The surface this nanobody covers on its target, a bacterial DUF2442 domain-containing protein, is made mostly of β-strands, with a few loop residues alongside. It mixes aliphatic side chains with lysines and aspartates.

Target sequence: MFYPRIKDVKPLKDYTLIVAFDNGQIKKYDMRPLIAMPPFDILKDPLLFSMARVEAGGYGISWSDELDLSEYELWEHGELIANADAPPEG

Starting nanobody: QVQLQESGGGLVQPGGSLRLSCAASGFTFNVWDMSWVRQAPGEGREWVSDINYDGSEKYYADSVKGRFTIARDNVKNTLYLLMDSLKSDDTAVYYCARYLSFENSGILVDYWGQGTQVTVSS

Predicted starting complex, target first:
Amino acid sequence: MFYPRIKDVKPLKDYTLIVAFDNGQIKKYDMRPLIAMPPFDILKDPLLFSMARVEAGGYGISWSDELDLSEYELWEHGELIANADAPPEG
Amino acid sequence: QVQLQESGGGLVQPGGSLRLSCAASGFTFNVWDMSWVRQAPGEGREWVSDINYDGSEKYYADSVKGRFTIARDNVKNTLYLLMDSLKSDDTAVYYCARYLSFENSGILVDYWGQGTQVTVSS
């Protein structure tokens, strides 16, 4: 099964990741369970958490060479949010 | 349950002022960027103003710049639009919206309020 690649990511101050996929869908992913335990617990530092980047090709996001999440994890376990592109246009 | 509830609209004479409020609940308001958008009858929507999550960056459409002020109170979870020097062209339903600005994908608006009517007429 093909699943979409990650196009963009925005880390929020409450440890939510907003993930935009290349099929136009947007999901939110709650990092709080993961940052409670190693190895992600270093991301409790808000500056480190804010450095999330989409990996080349959209196969995941990363904070370092050793800390990443796959597009599978974000797609399968993310929560779809309302996909309004912009306010209605006339 | 995300909820955005606008209030403060009404009938006002040209040159008058109004303050719109948008009460937010069901999400962590202080990490989300917010927007005001308006729609006149029979027209498309017009972007009015944006404010980022902590209120440090504010943006205005040219049609309202100098007359409208966007503000937020992250303690009360409330977004405001202070409108001065109102004109008949400002007559519209005004919507509060939650948005995010992505580096590569532009702006996502994912939730809208129900709107509040502003009518400017003599």

All structures and binding effects described here, however believable, are computed rather than measured. Numbering runs sequentially along each chain, not by an antibody scheme, and residues belong to the binder unless assigned to the target. Each step mutates the baseline, the best design so far.

## Step 1

Problem: Tyr53 in CDR2 rests against target Lys13, and Leu108 in CDR3 against target Ile26. What do Y53F and L108F do together?

Solution: Predicted affinity holds about level, and the baseline stays. Both phenylalanines keep the old contacts, and Phe108 also reaches target Ala84. The Tyr53 hydroxyl seems dispensable in this pose.

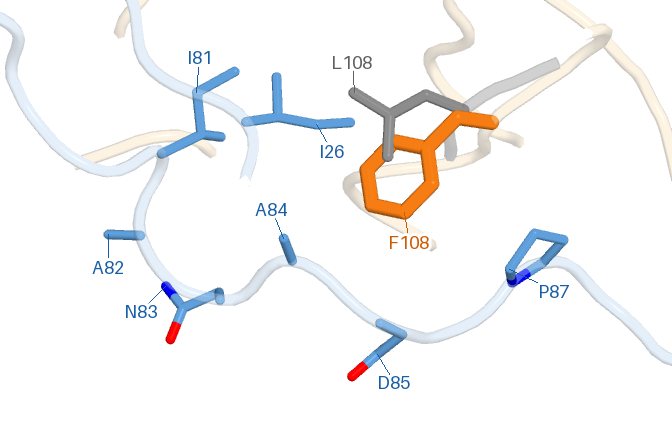
L108F, with the old side chain gray, the new one orange, and target residues including Ile26 and Ala84 blue. Here and below, any dashes link polar atoms that lie close in one sampled model; the text counts only contacts that most of the models share.

## Step 2

Problem: Phe102 in CDR3 lies across target Asp8, Val9, Lys10, Ile18 and Ala20. What follows from F102P?

Solution: Predicted affinity falls. The variant cannot be placed reliably on the target, so its contacts are unknown. Proline probably cannot cover the same patch, and it may also distort the loop.

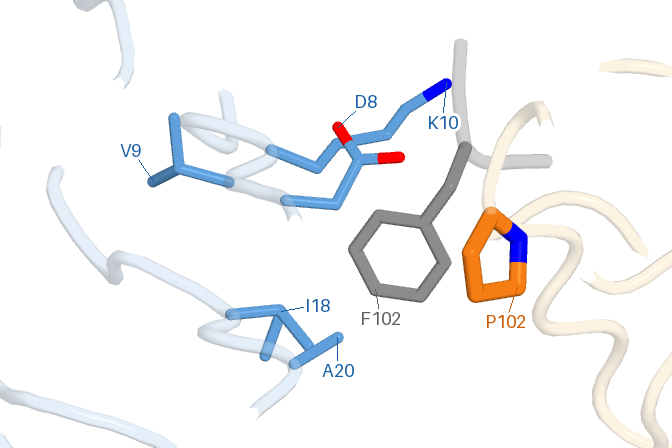
F102P laid onto the earlier pose, beside target Asp8, Val9, Lys10, Ile18 and Ala20.

## Step 3

Problem: Glu103 in CDR3 only grazes target Asp8. Does E103H make a difference?

Solution: There is little change in predicted affinity, and the mutation is not kept. Histidine makes the same marginal contact, which suggests that removing the negative charge here is not enough to matter.

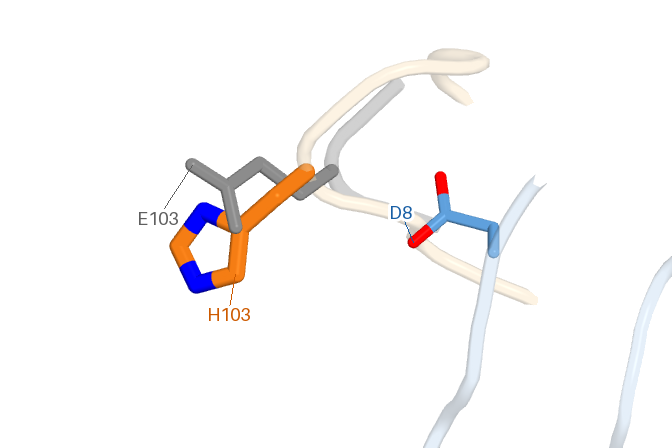
E103H beside target Asp8.

## Step 4

Problem: Y53D replaces the ring lying on target Lys13, while E103P replaces the glutamate near target Asp8. How does the pair fare?

Solution: Predicted affinity rises, making this the baseline. Asp53 stays against target Lys13 and adds a salt bridge to it, while Pro103 brushes target Asp8 and Val9. Charge pairing or a stiffer CDR3 could be responsible, but the two are not separated.

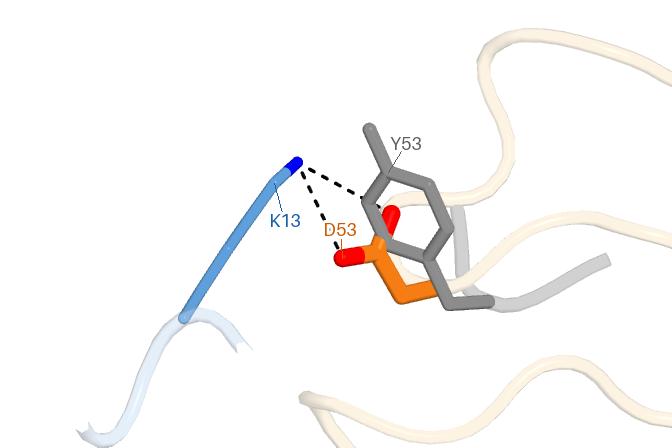
Y53D beside target Lys13.

## Step 5

Problem: Phe29 in CDR1 has no lasting target contact, and Asp53 pairs with target Lys13. What happens with F29D and D53Y?

Solution: Predicted affinity rises sharply, and both mutations carry forward. The pose shifts. Asp29 forms a salt bridge with target Lys28, despite the like charge of target Glu79 nearby. Tyr53 now lies on target Leu12 and hydrogen-bonds to the target backbone at Lys13.

Elsewhere, Asp33 gains a salt bridge to target Lys10, Val31 trades target Lys13 and Asp14 for Ile18, and Trp32 moves from target Leu12 to Ala82. The gain probably reflects this broad rearrangement and cannot be assigned to either mutation alone.

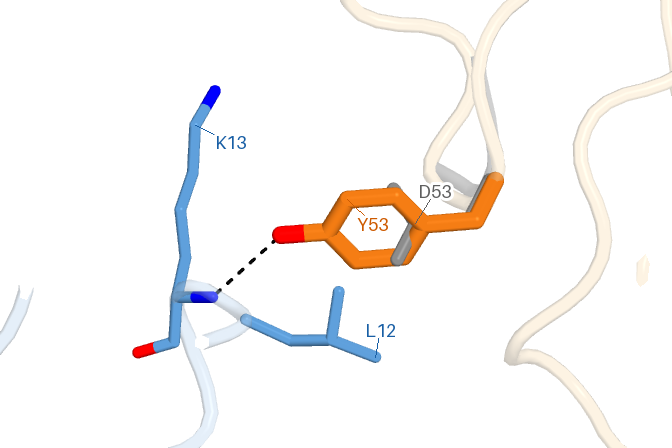
D53Y near target Leu12 and Lys13, with the old binder laid onto the new pose.

## Step 6

Problem: Trp32 in CDR1 covers target Ile81 and Ala82, and Pro103 now sits on target Val9. What is the effect of W32Y with P103E?

Solution: The result is a fall in predicted affinity. Tyr32 exchanges that packing for a hydrogen bond to the backbone of target Ile81, and Glu103 only skims target Asp8. Lost nonpolar contact at either position may outweigh the packing Asp29 gains against target Lys28.

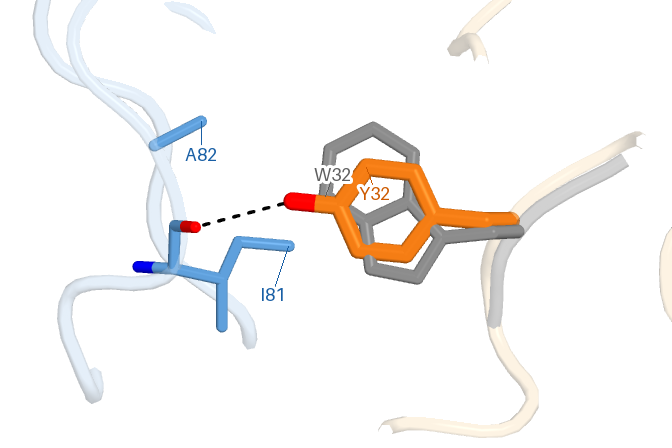
W32Y beside target Ile81 and Ala82.

## Step 7

Problem: Leu100 in CDR3 touches target Ile18 and Ile26, and Pro103 touches target Val9. Where do L100Q and P103L lead?

Solution: Predicted affinity falls below the baseline. Gln100 hydrogen-bonds to target Lys10 and keeps target Ile18 but loses Ile26, while Leu103 hardly reaches target Asp8. Although a few contacts form elsewhere, Asp54 loses a salt bridge to target Lys13 and Asn104 a hydrogen bond to target Asp8. These losses plausibly dominate.

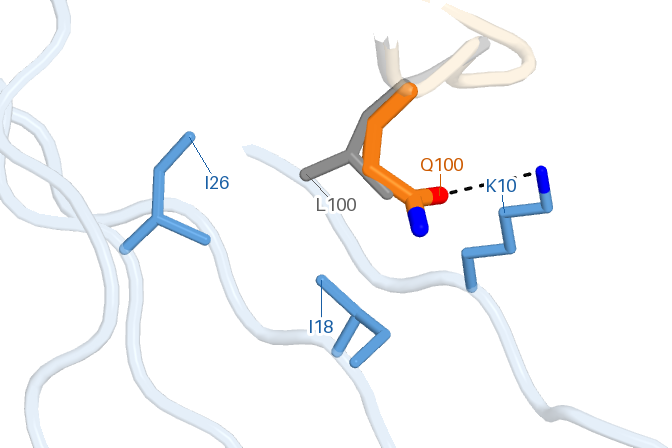
L100Q among target Lys10, Ile18 and Ile26.

## Step 8

Problem: Asp33 in CDR1 pairs with target Lys10, and Leu108 lies against target Ile26 and Ala84. What comes of D33W plus L108D?

Solution: Predicted affinity falls steeply, and no dependable pose emerges. One mutation removes a lysine's charge partner and the other puts a charge beside nonpolar surface, so either could be the cause.

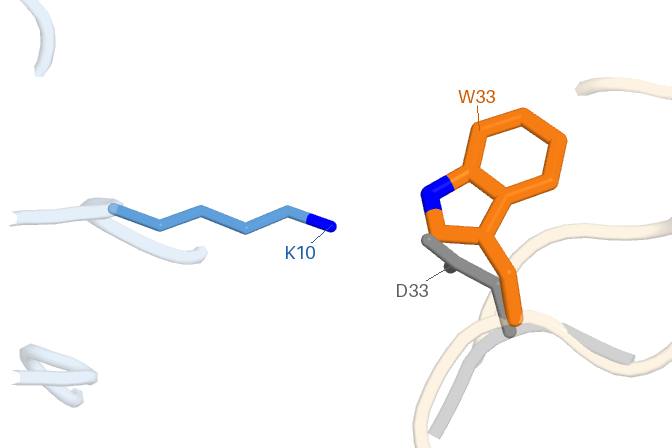
D33W laid onto the earlier pose, beside target Lys10.

## Step 9

Problem: Phe102 now spans target Asp8, Lys10, Ile18, Ala20 and Ile26. How does F102I compare?

Solution: This single mutation brings a large fall in predicted affinity. Ile102 retains only target Asp8, with which Asn104 loses packing and a hydrogen bond. Hydrophobicity alone seems insufficient: the shorter, β-branched side chain probably fits poorly and unsettles the loop.

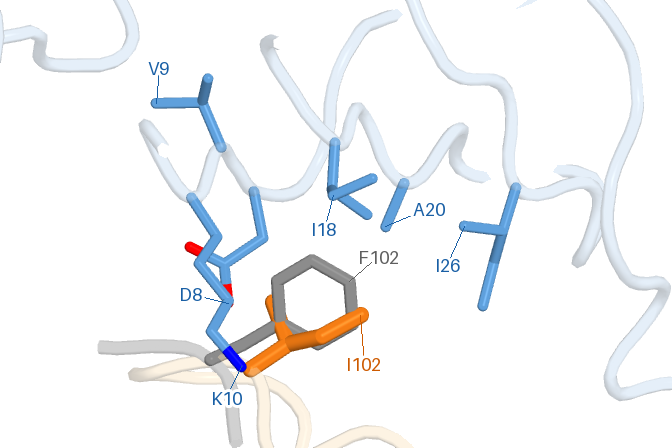
F102I with target Asp8, Lys10, Ile18, Ala20 and Ile26.

## Step 10

Problem: Pro103 rests on target Val9. What does P103T change?

Solution: Predicted affinity is essentially unmoved, so proline stays. Thr103 merely brushes target Asp8. Contacts elsewhere in CDR3 are traded and may cancel out: for example, Phe102 gains target Val9 and Ile107 gains target Lys7, while Leu100 leaves target Ile18 and Leu108 leaves target Ile26.

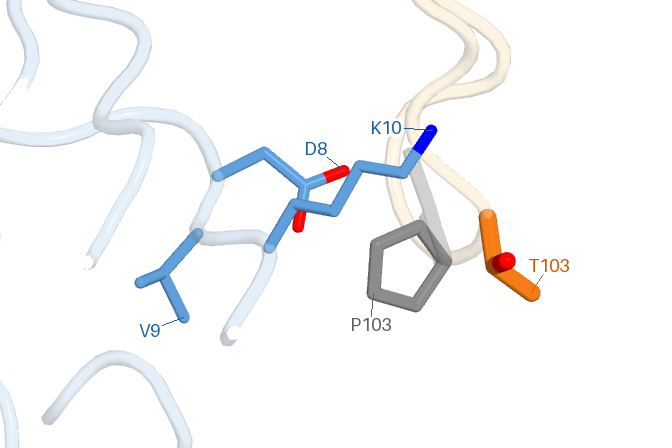
P103T near target Asp8, Val9 and Lys10.

## Step 11

Problem: In CDR2, Tyr53 contacts target Leu12 and the backbone of target Lys13, and Ser56 hydrogen-bonds to that same lysine. What do Y53V and S56Q bring?

Solution: Predicted affinity falls. Neither new residue keeps a stable contact with the target. Valine is probably too short to stand in for tyrosine, and glutamine may be too long to reproduce serine's hydrogen bond.

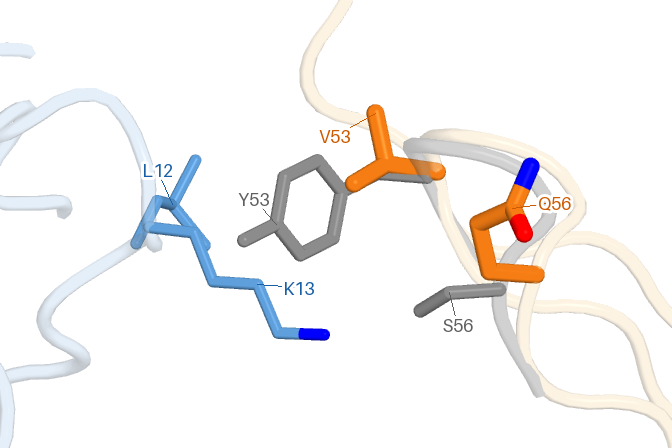
Y53V and S56Q beside target Leu12 and Lys13.

## Step 12

Problem: Arg98 in CDR3 lightly touches target Ile81, and Phe102 covers the patch around target Ile18 and Ala20. What results from R98L with F102L?

Solution: The variant roughly matches the baseline in predicted affinity and is not adopted. Leu98 makes no persistent contact, and Leu102 keeps only target Asp8 and Ala20. Leucine, unbranched at its β-carbon, may suit the loop better than isoleucine, though R98L or new contacts such as Ser105 on target Lys7 could be masking a cost.

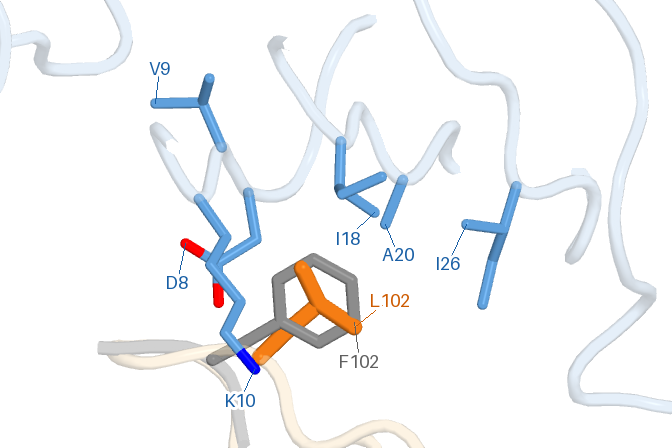
F102L with target Asp8, Lys10, Ile18, Ala20 and Ile26.

## Step 13

Problem: Leu100 meets target Ile18 and Ile26, while Asn104 holds target Asp8 through backbone and side-chain hydrogen bonds. How do L100Y and N104H perform?

Solution: Predicted affinity falls a long way. Yet Tyr100 keeps both isoleucines and adds target Ile81, His104 preserves the bonds to target Asp8, and Phe102 gains target Val9. The contacts do not explain this result.

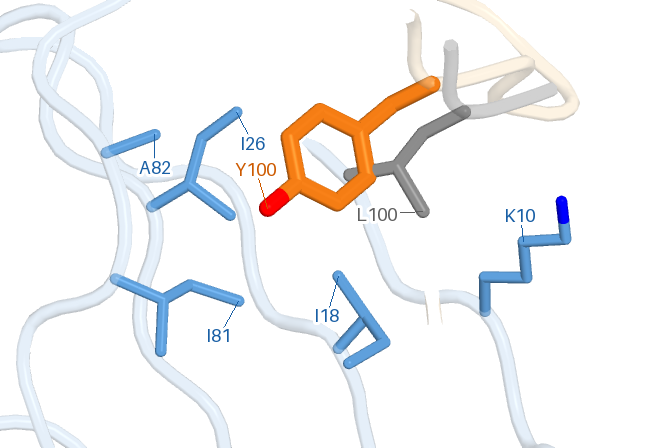
L100Y near target Ile18, Ile26 and Ile81.

## Step 14

Problem: Val31 in CDR1 sits against target Leu12 and Ile18. What does V31F do?

Solution: With phenylalanine, predicted affinity falls. The ring keeps target Ile18 and reaches target Lys28 and Ile81, but leaves target Leu12. A small side chain seems to fit better, perhaps because the ring crowds the lysine that pairs with Asp29.

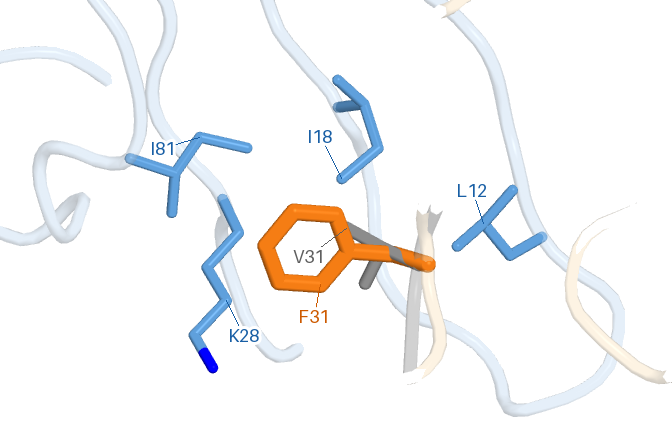
V31F among target Leu12, Ile18, Lys28 and Ile81.

## Step 15

Problem: Leu100 lies on target Ile18 and Ile26, and Ser105 in CDR3 makes backbone and side-chain hydrogen bonds with target Asp8. What about L100Q with S105K?

Solution: A steep fall in predicted affinity follows. Gln100 again gives up target Ile26 and bonds to target Lys10. Lys105 touches target Asp8 and keeps the backbone bond, but no salt bridge replaces the serine's side-chain bond. Losing the hydroxyl and making position 100 polar may both contribute.

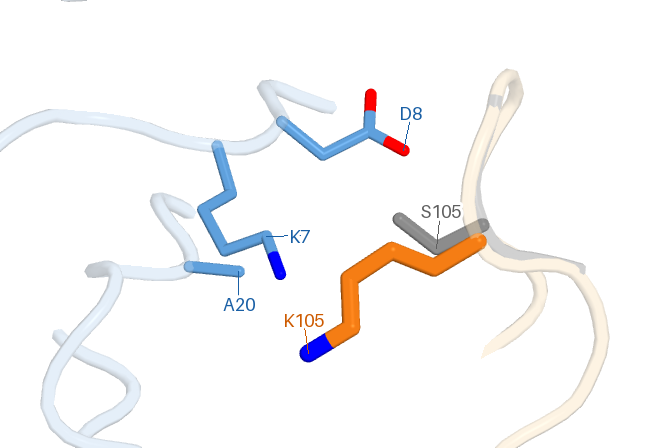
S105K near target Lys7, Asp8 and Ala20.

## Step 16

Problem: Asp110, late in CDR3, makes only glancing contact with target Ala82. Does D110V matter?

Solution: Predicted affinity rises, and Val110 joins the baseline. It only just reaches target Asp85. Phe102 gains target Val9 and Pro103 gains target Lys10, while Leu100 loses target Ile18 and Leu108 loses target Ile26. Removing a negative charge near the target's aspartate may relieve repulsion, though the contacts give no clear answer.

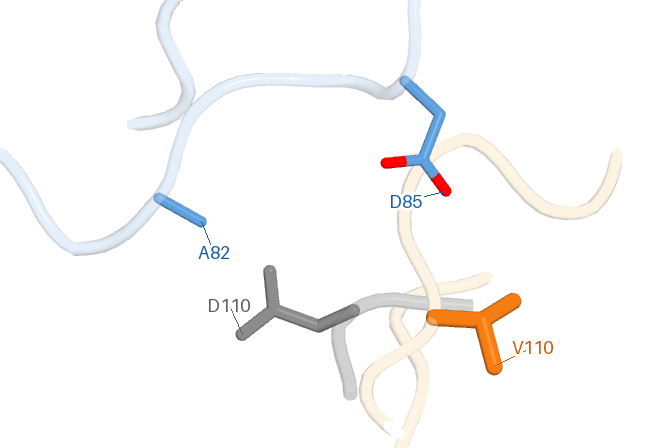
D110V beside target Ala82 and Asp85.

## Step 17

Problem: Asp33 forms a salt bridge with target Lys10, and Ser105 bonds twice to target Asp8. How does the baseline respond to D33W and S105A?

Solution: Predicted affinity falls sharply. Trp33 scarcely meets target Lys10. Ala105 touches target Lys7 but keeps only the backbone bond to target Asp8. Two polar interactions are gone, and added packing, including Val109 on target Ala84, apparently cannot compensate.

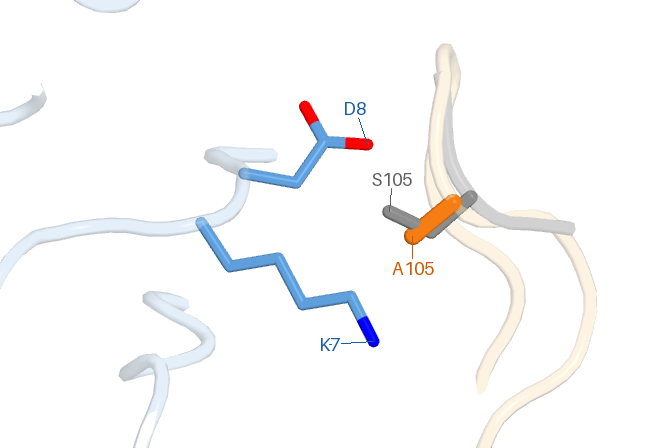
S105A beside target Lys7 and Asp8.

## Step 18

Problem: Tyr53 engages target Leu12 and Lys13, while Phe102 covers target Asp8, Val9, Lys10, Ile18, Ala20 and Ile26. What is the outcome of Y53H with F102I?

Solution: The fall in predicted affinity is large. His53 keeps target Leu12 but loses the bond to the target backbone. Ile102 withdraws from target Ile18, Ala20 and Ile26, and Asn104 lets go of target Asp8, although Leu100 and Leu108 gain some packing. The resemblance to step 9 suggests that F102I accounts for much of the loss.

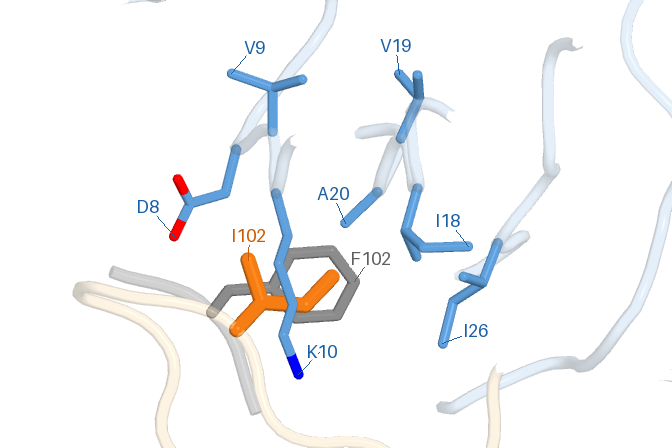
F102I with target Asp8, Val9, Lys10, Ile18, Ala20 and Ile26.

## What this target wants

The best design is the baseline from step 16, which carries F29D, E103P and D110V. Its predicted affinity is far above that of the start, and its interface is modelled with confidence.

Final nanobody: QVQLQESGGGLVQPGGSLRLSCAASGFTDNVWDMSWVRQAPGEGREWVSDINYDGSEKYYADSVKGRFTIARDNVKNTLYLLMDSLKSDDTAVYYCARYLSFPNSGILVVYWGQGTQVTVSS

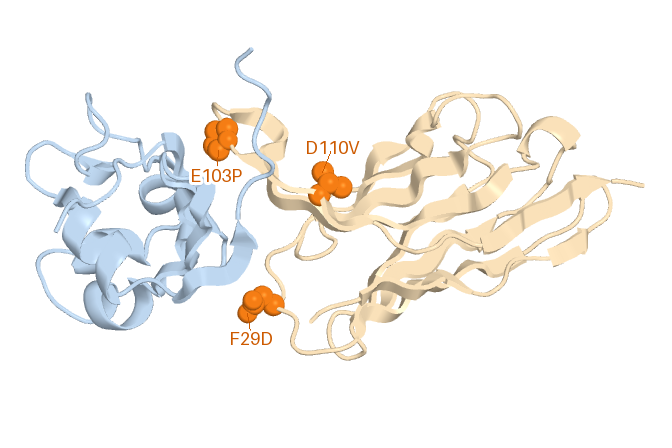
The final complex, with the target pale blue, the binder pale orange, and side chains that differ from the start as orange spheres.

The predictions favor acidic partners for the target's lysines: Asp29 for target Lys28, Asp33 for target Lys10, and Asp54, joined by Ser56, for target Lys13. They also favor nonpolar cover for the strands, with Phe102 across the patch around target Ile18 and Ala20, Leu100 on target Ile26, a small Val31 on target Leu12 and Ile18, and Trp32 on target Ala82. Tyr53 supplies both packing and a hydrogen bond. In CDR3, Ser101 makes a backbone bond with target Lys10, and the compact polar Asn104 and Ser105 hold target Asp8. Position 103 accepts threonine as well as proline, and position 110 does better with valine than aspartate.

The clearest things to avoid, by these predictions, are proline or isoleucine at 102 and phenylalanine at 31. Tryptophan at 33, glutamine or tyrosine at 100, aspartate at 108, and replacements for Trp32, Ser56, Asn104 or Ser105 also look unfavorable, though that evidence comes only from paired mutations.